Interviewer: This site, on a HAD-IB family phosphatase from Gammaproteobacteria, mixes greasy strands and their polar backbones with charged loops. How does a small protein satisfy both?

The target sequence is: MNETESLETRELLFLSVFDFDGTLTYRDSFVPFLRFAFGNRVFVRRMLRMAGPSLAYLCRRIDRDDLKARLIATFLTDVPVDVLEERALAYQNRFWETLMRPHALTAVADQVSSGSTVTICSASPSLLLRPFAEKLGV

The starting 84-residue minibinder is: SSKKERLKKILEILEKIKDELNLSLYPGKNGIIVVVTSDEAKEKFLKALEKALKEEAKKSGYKVEIEEKEDGLYVFFTPDPEAQ

This is the structural model for those sequences.
């Protein structure tokens, strides 16, 4: 049996993959989120616990990814998820206009409207990313 | 194929990669959040994704073309005239 059906389009955009920090945003979103979510007093107190890991990083005993994992653990491990989610949404509402790159917003909107599956790939926690992804229409 | 069918296929591909790598998937309305443990894991994920997409496209009678731009990675499926 011969198939006579032919595909009309020469290219089908199927998938687009965006990094978040630095690509969709002007700068890192995670450390400013921690400062916002915990306030200056708690932020500074918890950052003092990062002195050892920071020195280990400067001495090349741990890498940047290990340092980030230590930072996540230092701030997020013992906080209820619903509290963190509320503060992530508040952070997004407050800082959307100054954090998000206008060209990136256009690029993501174009991909969503074209039917491409938009993927955001990041080493940041999902609780931070989710409010931004939802507003992007992802 | 429909947008829903494309999302389902992409999720199937990502679930296979998740089994091989330590990453987390968070599906949304029109896309997916992929959380990796590190920048090194991000590079491994992107390489695994490219390989899996090429295999799926070949199986389906398409060529996959990948365009890396400043704002993102764009994947195109085009009909393969040499497909069987």
């Amino acid at each position: 049996m011969n198939e006579t059906e032919s595909l009309e389009t020469r290219e089908l955009l199927f998938l687009s993959v965006f990094d978040f920090d630095g690509t969709l945003t002007y700068r890192d979103s995670f450390v400013p989120f921690l400062r916002f979510a915990f306030g200056n007093r708690v932020f500074v107190r918890r950052m003092l616990r990062m002195a050892g890991p920071s020195l280990a990083y400067l001495c090349r005993r741990i890498d940047r990814d290990d340092l980030k994992a230590r930072l996540i653990a230092t701030f997020l491990t013992d906080v209820p998820v619903d509290v963190l989610e509320e503060r992530a949404l508040a952070y997004q509402n407050r800082f959307w206009e100054t954090l998000m790159r206008p060209h990136a917003l256009t690029a993501v909107a174009d991909q969503v409207s074209s039917g491409s599956t938009v993927t955001i790939c990041s080493a940041s926690p999902s609780l931070l990313l989710r409010p931004f992804a939802e507003k992007l229409g992802v | 194929s429909s947008k829903k069918e494309r999302l389902k296929k992409i999720l199937e591909i990502l679930e296979k990669i998740k089994d091989e790598l330590n990453l987390s998937l968070y599906p949304g309305k029109n896309g997916i959040i992929v959380v990796v443990t590190s920048d090194e894991a991000k590079e491994k994920f992107l390489k695994a994704l490219e390989k899996a997409l090429k295999e799926e496209a070949k199986k389906s009678g398409y060529k996959v073309e990948i365009e890396e731009k400043e704002d993102g990675l764009y994947v195109f499926f085009t009909p393969d005239p040499e497909a069987q």

Designer: We can compare each mutant with the incumbent, the best design so far. Structures and binding effects alike are computed, not measured, and may be mistaken. Residues belong to the binder unless I assign them to the target.

Interviewer: What happens with Tyr26→Arg/Leu46→Ile/Glu70→Asp?

Designer: It comes out far behind in the prediction. Tyr26, in strand 1, originally rests against target Ser126, while the other two only graze the target. Losing the ring may matter, but the mutant has no reliable placement to inspect.

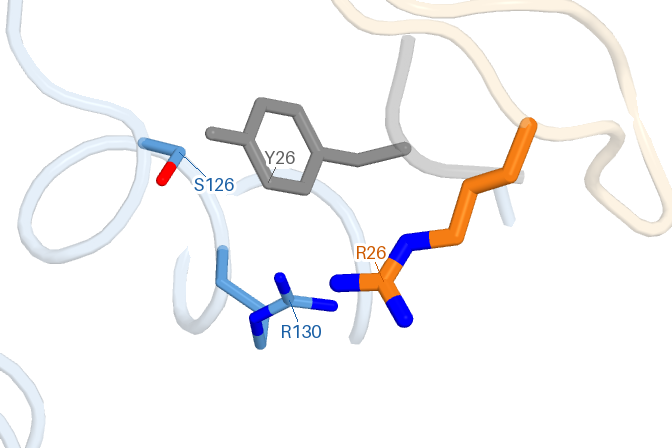
Tyr26→Arg overlaid on the earlier pose near target Ser126 and Arg130, with the old side chain gray, the new orange and the target blue. Here and below, any dashes link polar atoms that lie close in one sampled model; the text follows the consensus of the predictions, so the two can differ.

Interviewer: And Lys3→Pro/Asp39→Ala/Glu40→Phe/Val75→Tyr?

Designer: It is far inferior by the score, with no dependable binding mode. Alanine cannot keep Asp39's salt bridge to target Arg64, proline may disturb helix 1, and tyrosine may crowd strand 4 against target Leu15.

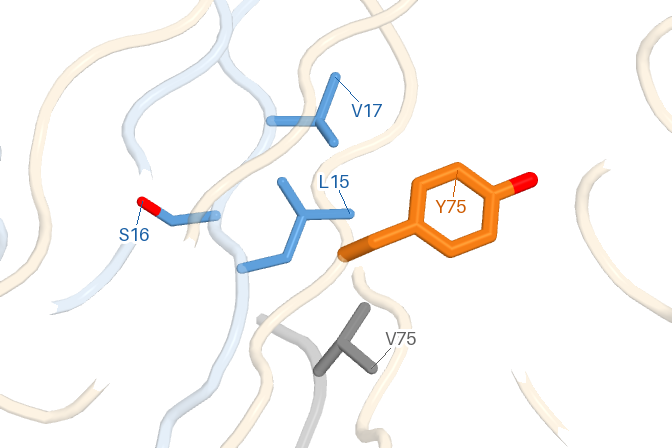
Val75→Tyr overlaid on the earlier pose beside target Leu15, Ser16 and Val17.

Interviewer: What about Arg6→Met/Tyr26→Gln/Leu53→Phe?

Designer: That is predicted to diminish binding greatly. Position 6 shifts from target Phe14 to target Leu13, Gln26 hydrogen-bonds to target Ser126 and Arg130, and Phe53 still meets target Leu15. Asn30 and Val75 lose backbone hydrogen bonds to the target, suggesting poorer strand pairing.

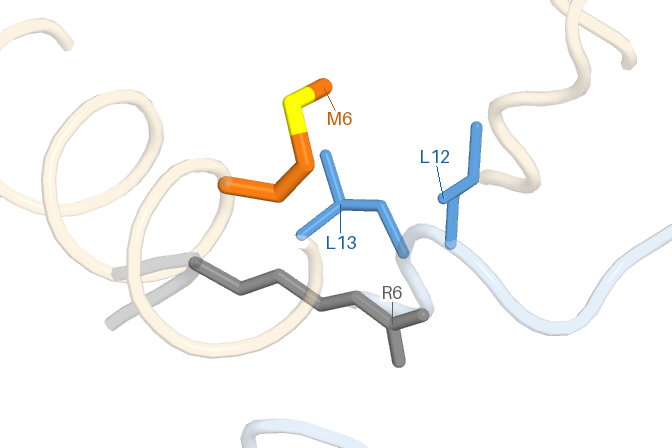
Arg6→Met near target Leu12 and Leu13, with the old binder overlaid on the new pose.

Interviewer: How does Lys3→Gln/Arg6→Tyr/Gly31→Val/Val36→Arg fare?

Designer: It falls far behind in the prediction and cannot be placed confidently. Val36, in strand 2, normally sits against target Cys121 and Ala123, where a long, charged arginine plausibly fits badly, though any of these substitutions could contribute.

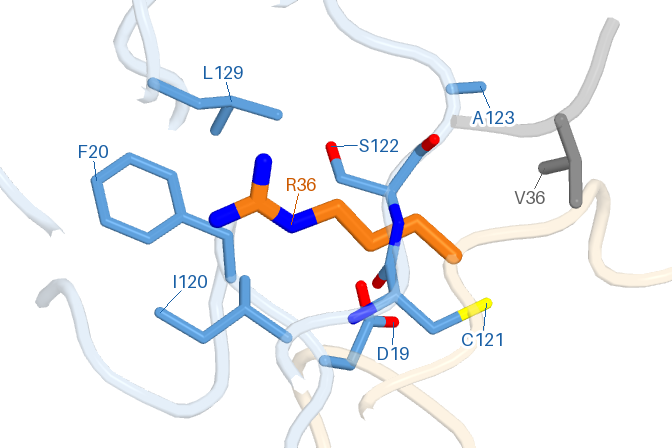
Val36→Arg overlaid on the earlier pose near target Asp19, Cys121, Ser122 and Ala123.

Interviewer: And Leu7→Glu/Ile10→Val/Val75→Ala?

Designer: It is about level by the score, so the incumbent stays. Glu7 leans on target Thr117, while both shortened side chains lose their packing against target Leu15. Ala75 keeps its backbone hydrogen bonds, which may explain the tolerance.

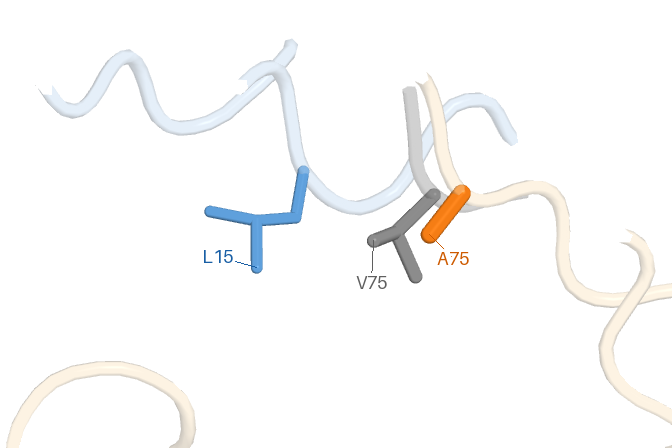
Val75→Ala beside target Leu15.

Interviewer: What does Lys9→Arg/Ile10→Val/Ser24→Glu do?

Designer: It is predicted to boost binding and becomes the incumbent. Local contacts don't explain why: Arg9 still grazes target Phe14, Val10 keeps the same partners, and Glu24 has no persistent contact. Elsewhere, Tyr26 and Ile33 reach target Arg130, and Lys3 bonds to the backbone of target Val112.

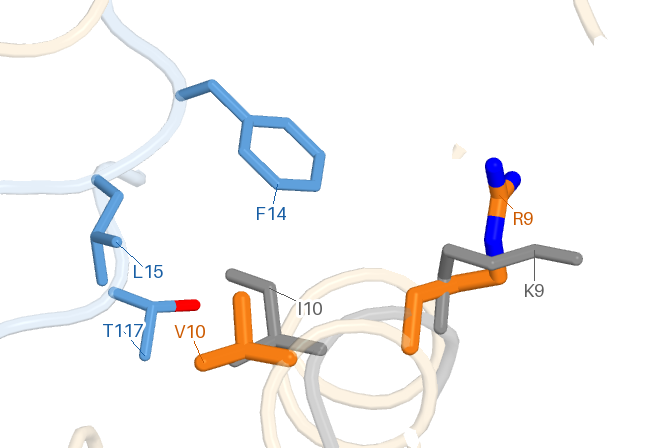
Ile10→Val and Lys9→Arg near target Phe14, Leu15 and Thr117.

Interviewer: How about Lys3→Asn/Val34→Asp/Asp80→Asn?

Designer: This mutant is inferior by the score. Asp34 keeps strand 2 paired and hydrogen-bonds to target Thr119, but sheltering a charge beside target Cys121 is probably costly. Asn3 also loses the bond to target Val112.

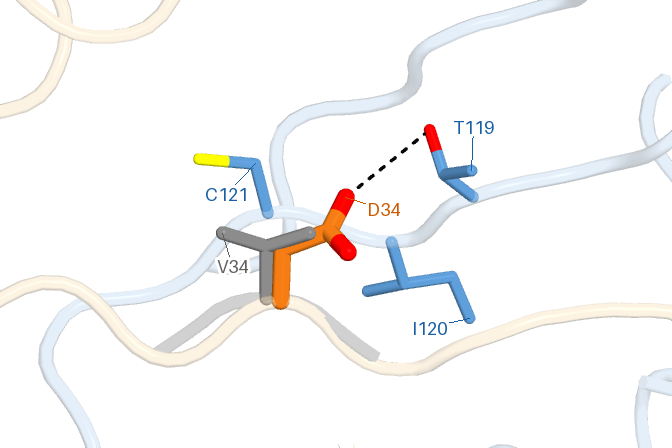
Val34→Asp beside target Thr119, Ile120 and Cys121.

Interviewer: And Ile32→Gln/Leu53→Tyr/Glu65→Asp/Phe76→Trp?

Designer: The prediction puts it far behind. The contacts hardly explain that: Gln32 keeps its pairing and adds a bond to target Thr119, and Trp76 adds target Leu12, although Val10 leaves target Leu15. Polar groups at 32 and 53 may suit their greasy surroundings poorly.

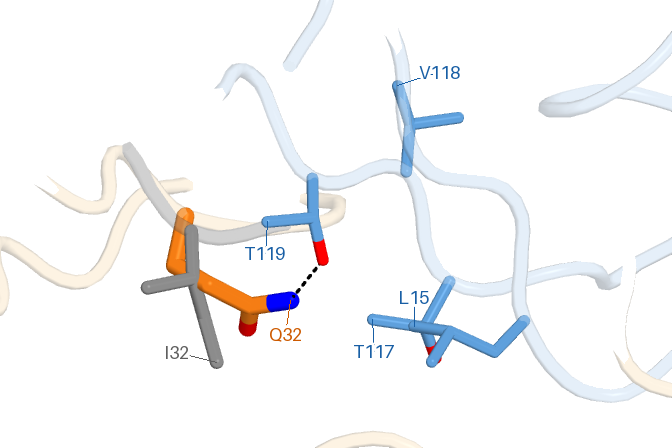
Ile32→Gln near target Leu15, Thr117, Val118 and Thr119.

Interviewer: What about Phe76→Lys/Phe77→Glu, in strand 4?

Designer: It comes out ahead in the prediction, and both substitutions carry forward. Position 76 moves from target Leu13 to target Phe14. Position 77 leaves target Phe14, bonds to the backbone of target Leu13 and forms a salt bridge with target Arg10. Arg6 also pairs with target Glu11, so this charged loop seems better complemented.

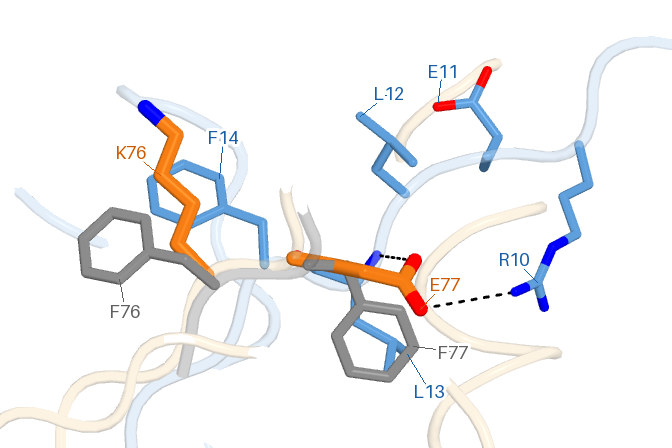
Phe77→Glu and Phe76→Lys along target Arg10 through Phe14.

Interviewer: And Asn30→Asp/Ile32→Leu/Glu40→Leu/Glu77→Ser?

Designer: Predicted binding is essentially unchanged. Ser77 loses the salt bridge but keeps the backbone pairing, and Asp30 gives up its hydrogen bonds. Possibly in compensation, Leu32 meets target Thr119, and Leu40 removes a negative charge near target Asp63 and Asp65.

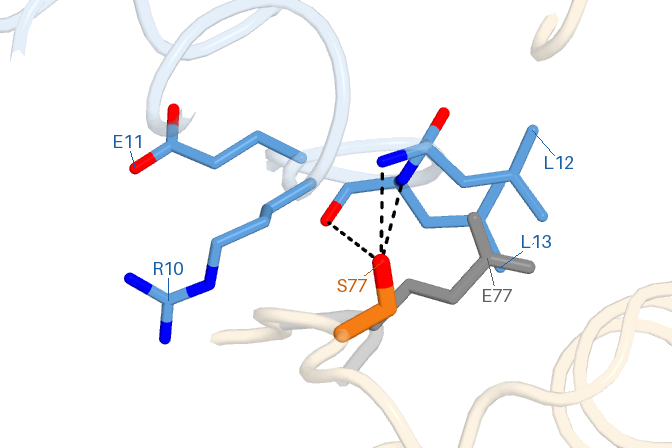
Glu77→Ser beside target Arg10 through Leu13.

Interviewer: What comes of Lys3→Arg/Ile13→Lys/Lys76→His?

Designer: A near tie by the score leaves the incumbent in place. Arg3 trades target Gly115 for target Glu11 through Leu13, Lys13 loses touch with target Leu13, and His76 stays against target Phe14.

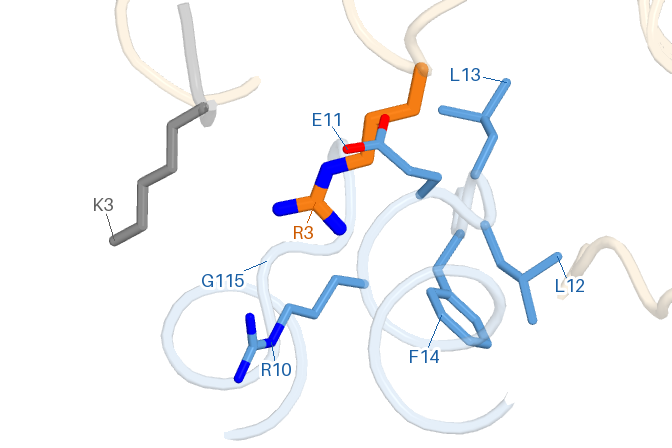
Lys3→Arg near target Glu11, Leu12, Leu13 and Gly115, with the old binder overlaid on the new pose.

Interviewer: And Ser38→Thr/Leu46→Ile/Leu49→Tyr?

Designer: The prediction barely moves. Thr38 preserves the hydroxyl and the hydrogen bond to target Asp65, and Ile46 still meets target Val17. Tyr49, in helix 2, gains target Leu15 while Val10 loses it.

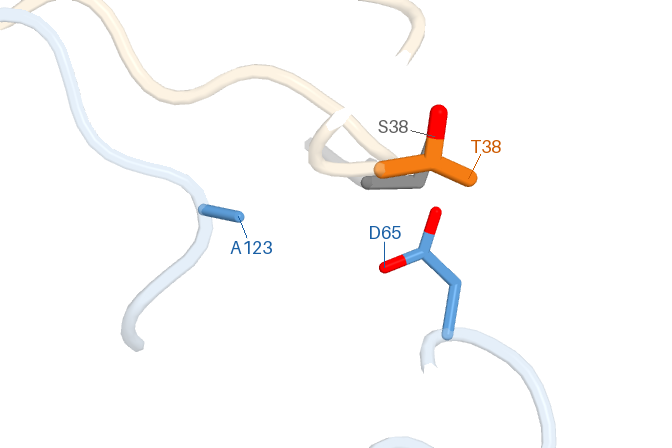
Ser38→Thr near target Asp65 and Ala123.

Interviewer: How does Val34→Pro/Ser38→Glu compare?

Designer: It is predicted to diminish binding sharply. Proline lacks an amide hydrogen, and position 34 loses its backbone bonds to target Ile120 and Ser122. Glu38 replaces a hydrogen bond to target Asp65 with a like charge. Both plausibly hurt.

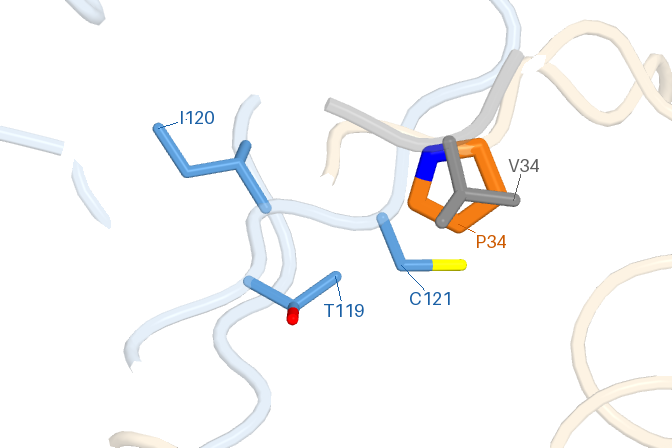
Val34→Pro beside target Thr119, Ile120 and Cys121.

Interviewer: What about Tyr26→Phe/Ile32→Leu/Ser60→Gln/Glu77→Met?

Designer: It roughly matches the incumbent by the score and is not kept. Phe26 retains target Ser126, and Leu32 adds target Thr119. Positions 60 and 77 release target Arg10, but Met77 still pairs with target Leu13, again suggesting that the salt bridge is dispensable.

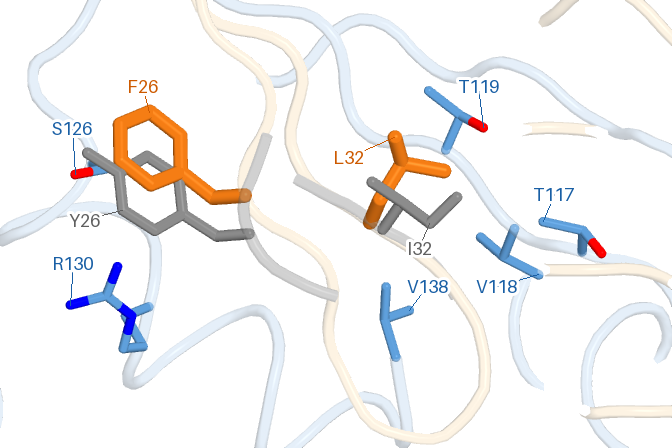
Ile32→Leu and Tyr26→Phe near target Thr119, Ser126 and Arg130.

Interviewer: And Val10→Pro/Lys29→Glu/Glu77→Lys?

Designer: That comes out behind in the prediction. Lys77 loses the salt bridge, and its backbone pairing slips from target Leu13 to target Leu12. Repulsion from target Arg10 could contribute, as could proline within helix 1. Position 29 remains peripheral.

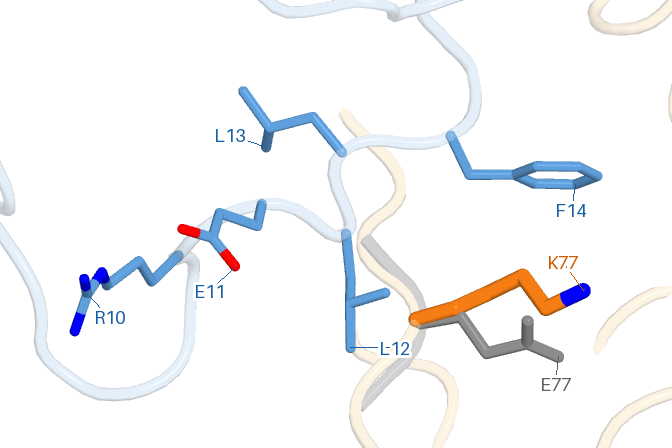
Glu77→Lys along target Arg10 through Phe14.

Interviewer: What does Leu14→Phe/Ile33→Leu/Thr37→Pro/Tyr62→Asn do?

Designer: It is superior by the score and becomes the incumbent. Binder position 14, previously without a steady partner, now reaches target Leu15 and Thr119, and Leu33 adds target Ile120. Pro37 sits in a loop without lasting contact, and Asn62 largely withdraws from target Arg10 and Leu12. Fuller hydrophobic packing is a plausible cause, though no substitution is isolated.

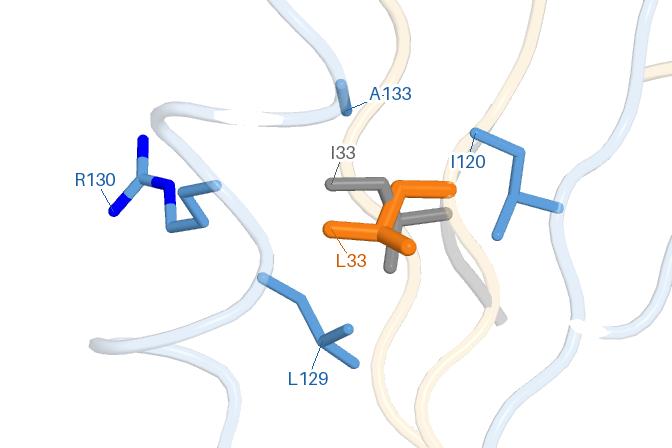
Ile33→Leu among target Ile120, Leu129, Arg130 and Ala133.

Interviewer: And Glu12→Ser/Phe45→His?

Designer: Predicted binding holds about steady, so neither is adopted. Ser12 gives up a salt bridge to target Arg10, while His45 still offers a ring to target Cys121.

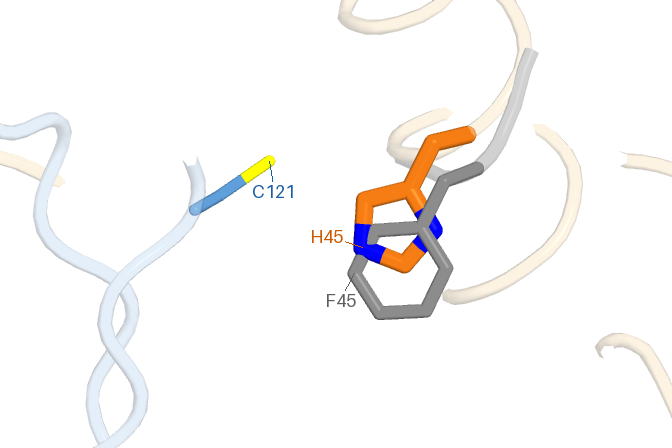
Phe45→His beside target Cys121.

Interviewer: How about Glu12→Pro/Leu33→Tyr?

Designer: It is predicted to diminish binding. Tyr33 hydrogen-bonds to target Arg130 but loses target Ile120. Pro12 removes the salt bridge, but serine does that without evident cost, so helix distortion or the tyrosine's fit is the likelier cause.

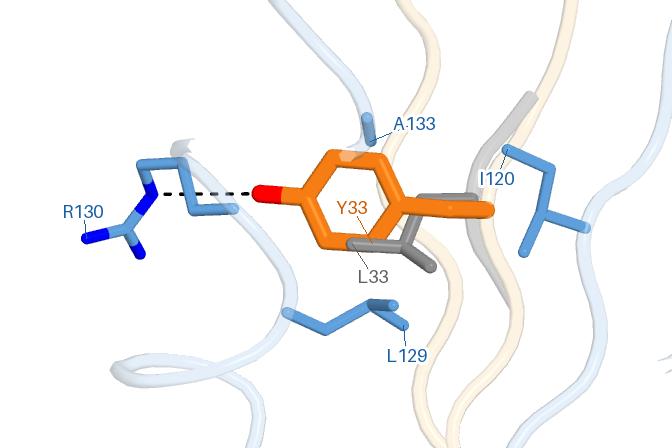
Leu33→Tyr among target Ile120, Leu129, Arg130 and Ala133.

Interviewer: Which design is best overall?

Designer: The one carrying Lys9→Arg/Ile10→Val/Leu14→Phe/Ser24→Glu/Ile33→Leu/Thr37→Pro/Tyr62→Asn/Phe76→Lys/Phe77→Glu. It comes out far ahead of the start in the prediction, with a confidently modelled interface.

Its sequence is: SSKKERLKRVLEIFEKIKDELNLELYPGKNGILVVVPSDEAKEKFLKALEKALKEEAKKSGNKVEIEEKEDGLYVKETPDPEAQ

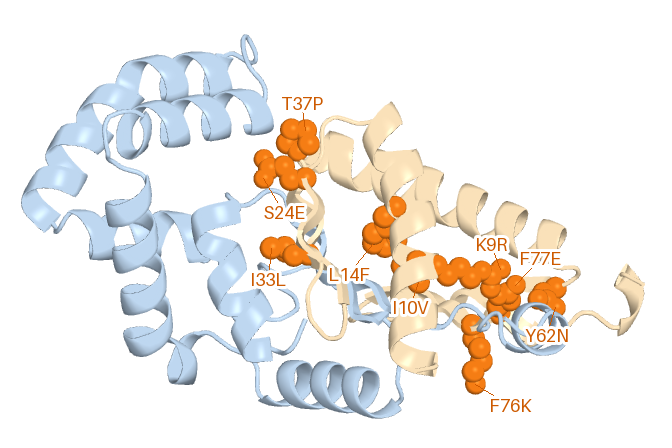
The whole final complex, with the target pale blue, the binder pale orange and side chains that differ from the start as orange spheres.

Interviewer: So what does this target want from a binder?

Designer: The predictions favor backbone pairing along two stretches: Asn30, Ile32, Val34 and Val36 with target Val118 through Ser122, and Leu73, Val75 and Glu77 with target Leu13 through Val17. They favor aliphatic side chains at 32 through 36, an aromatic ring at 26, and hydrophobic residues at 10, 14 and 53 around target Leu15. At the rim, the best model pairs Arg6 with target Glu11 and Lys42 with target Asp19. A small hydroxyl suits 38, and 77 accepts glutamate, serine or methionine.

They disfavor proline at 34 or in helix 1, polar or charged side chains at 32, 34 and 36, aromatics at 33, 53 and 75, an acid at 38 and lysine at 77. Each warning is an inference, since every mutant combines several substitutions.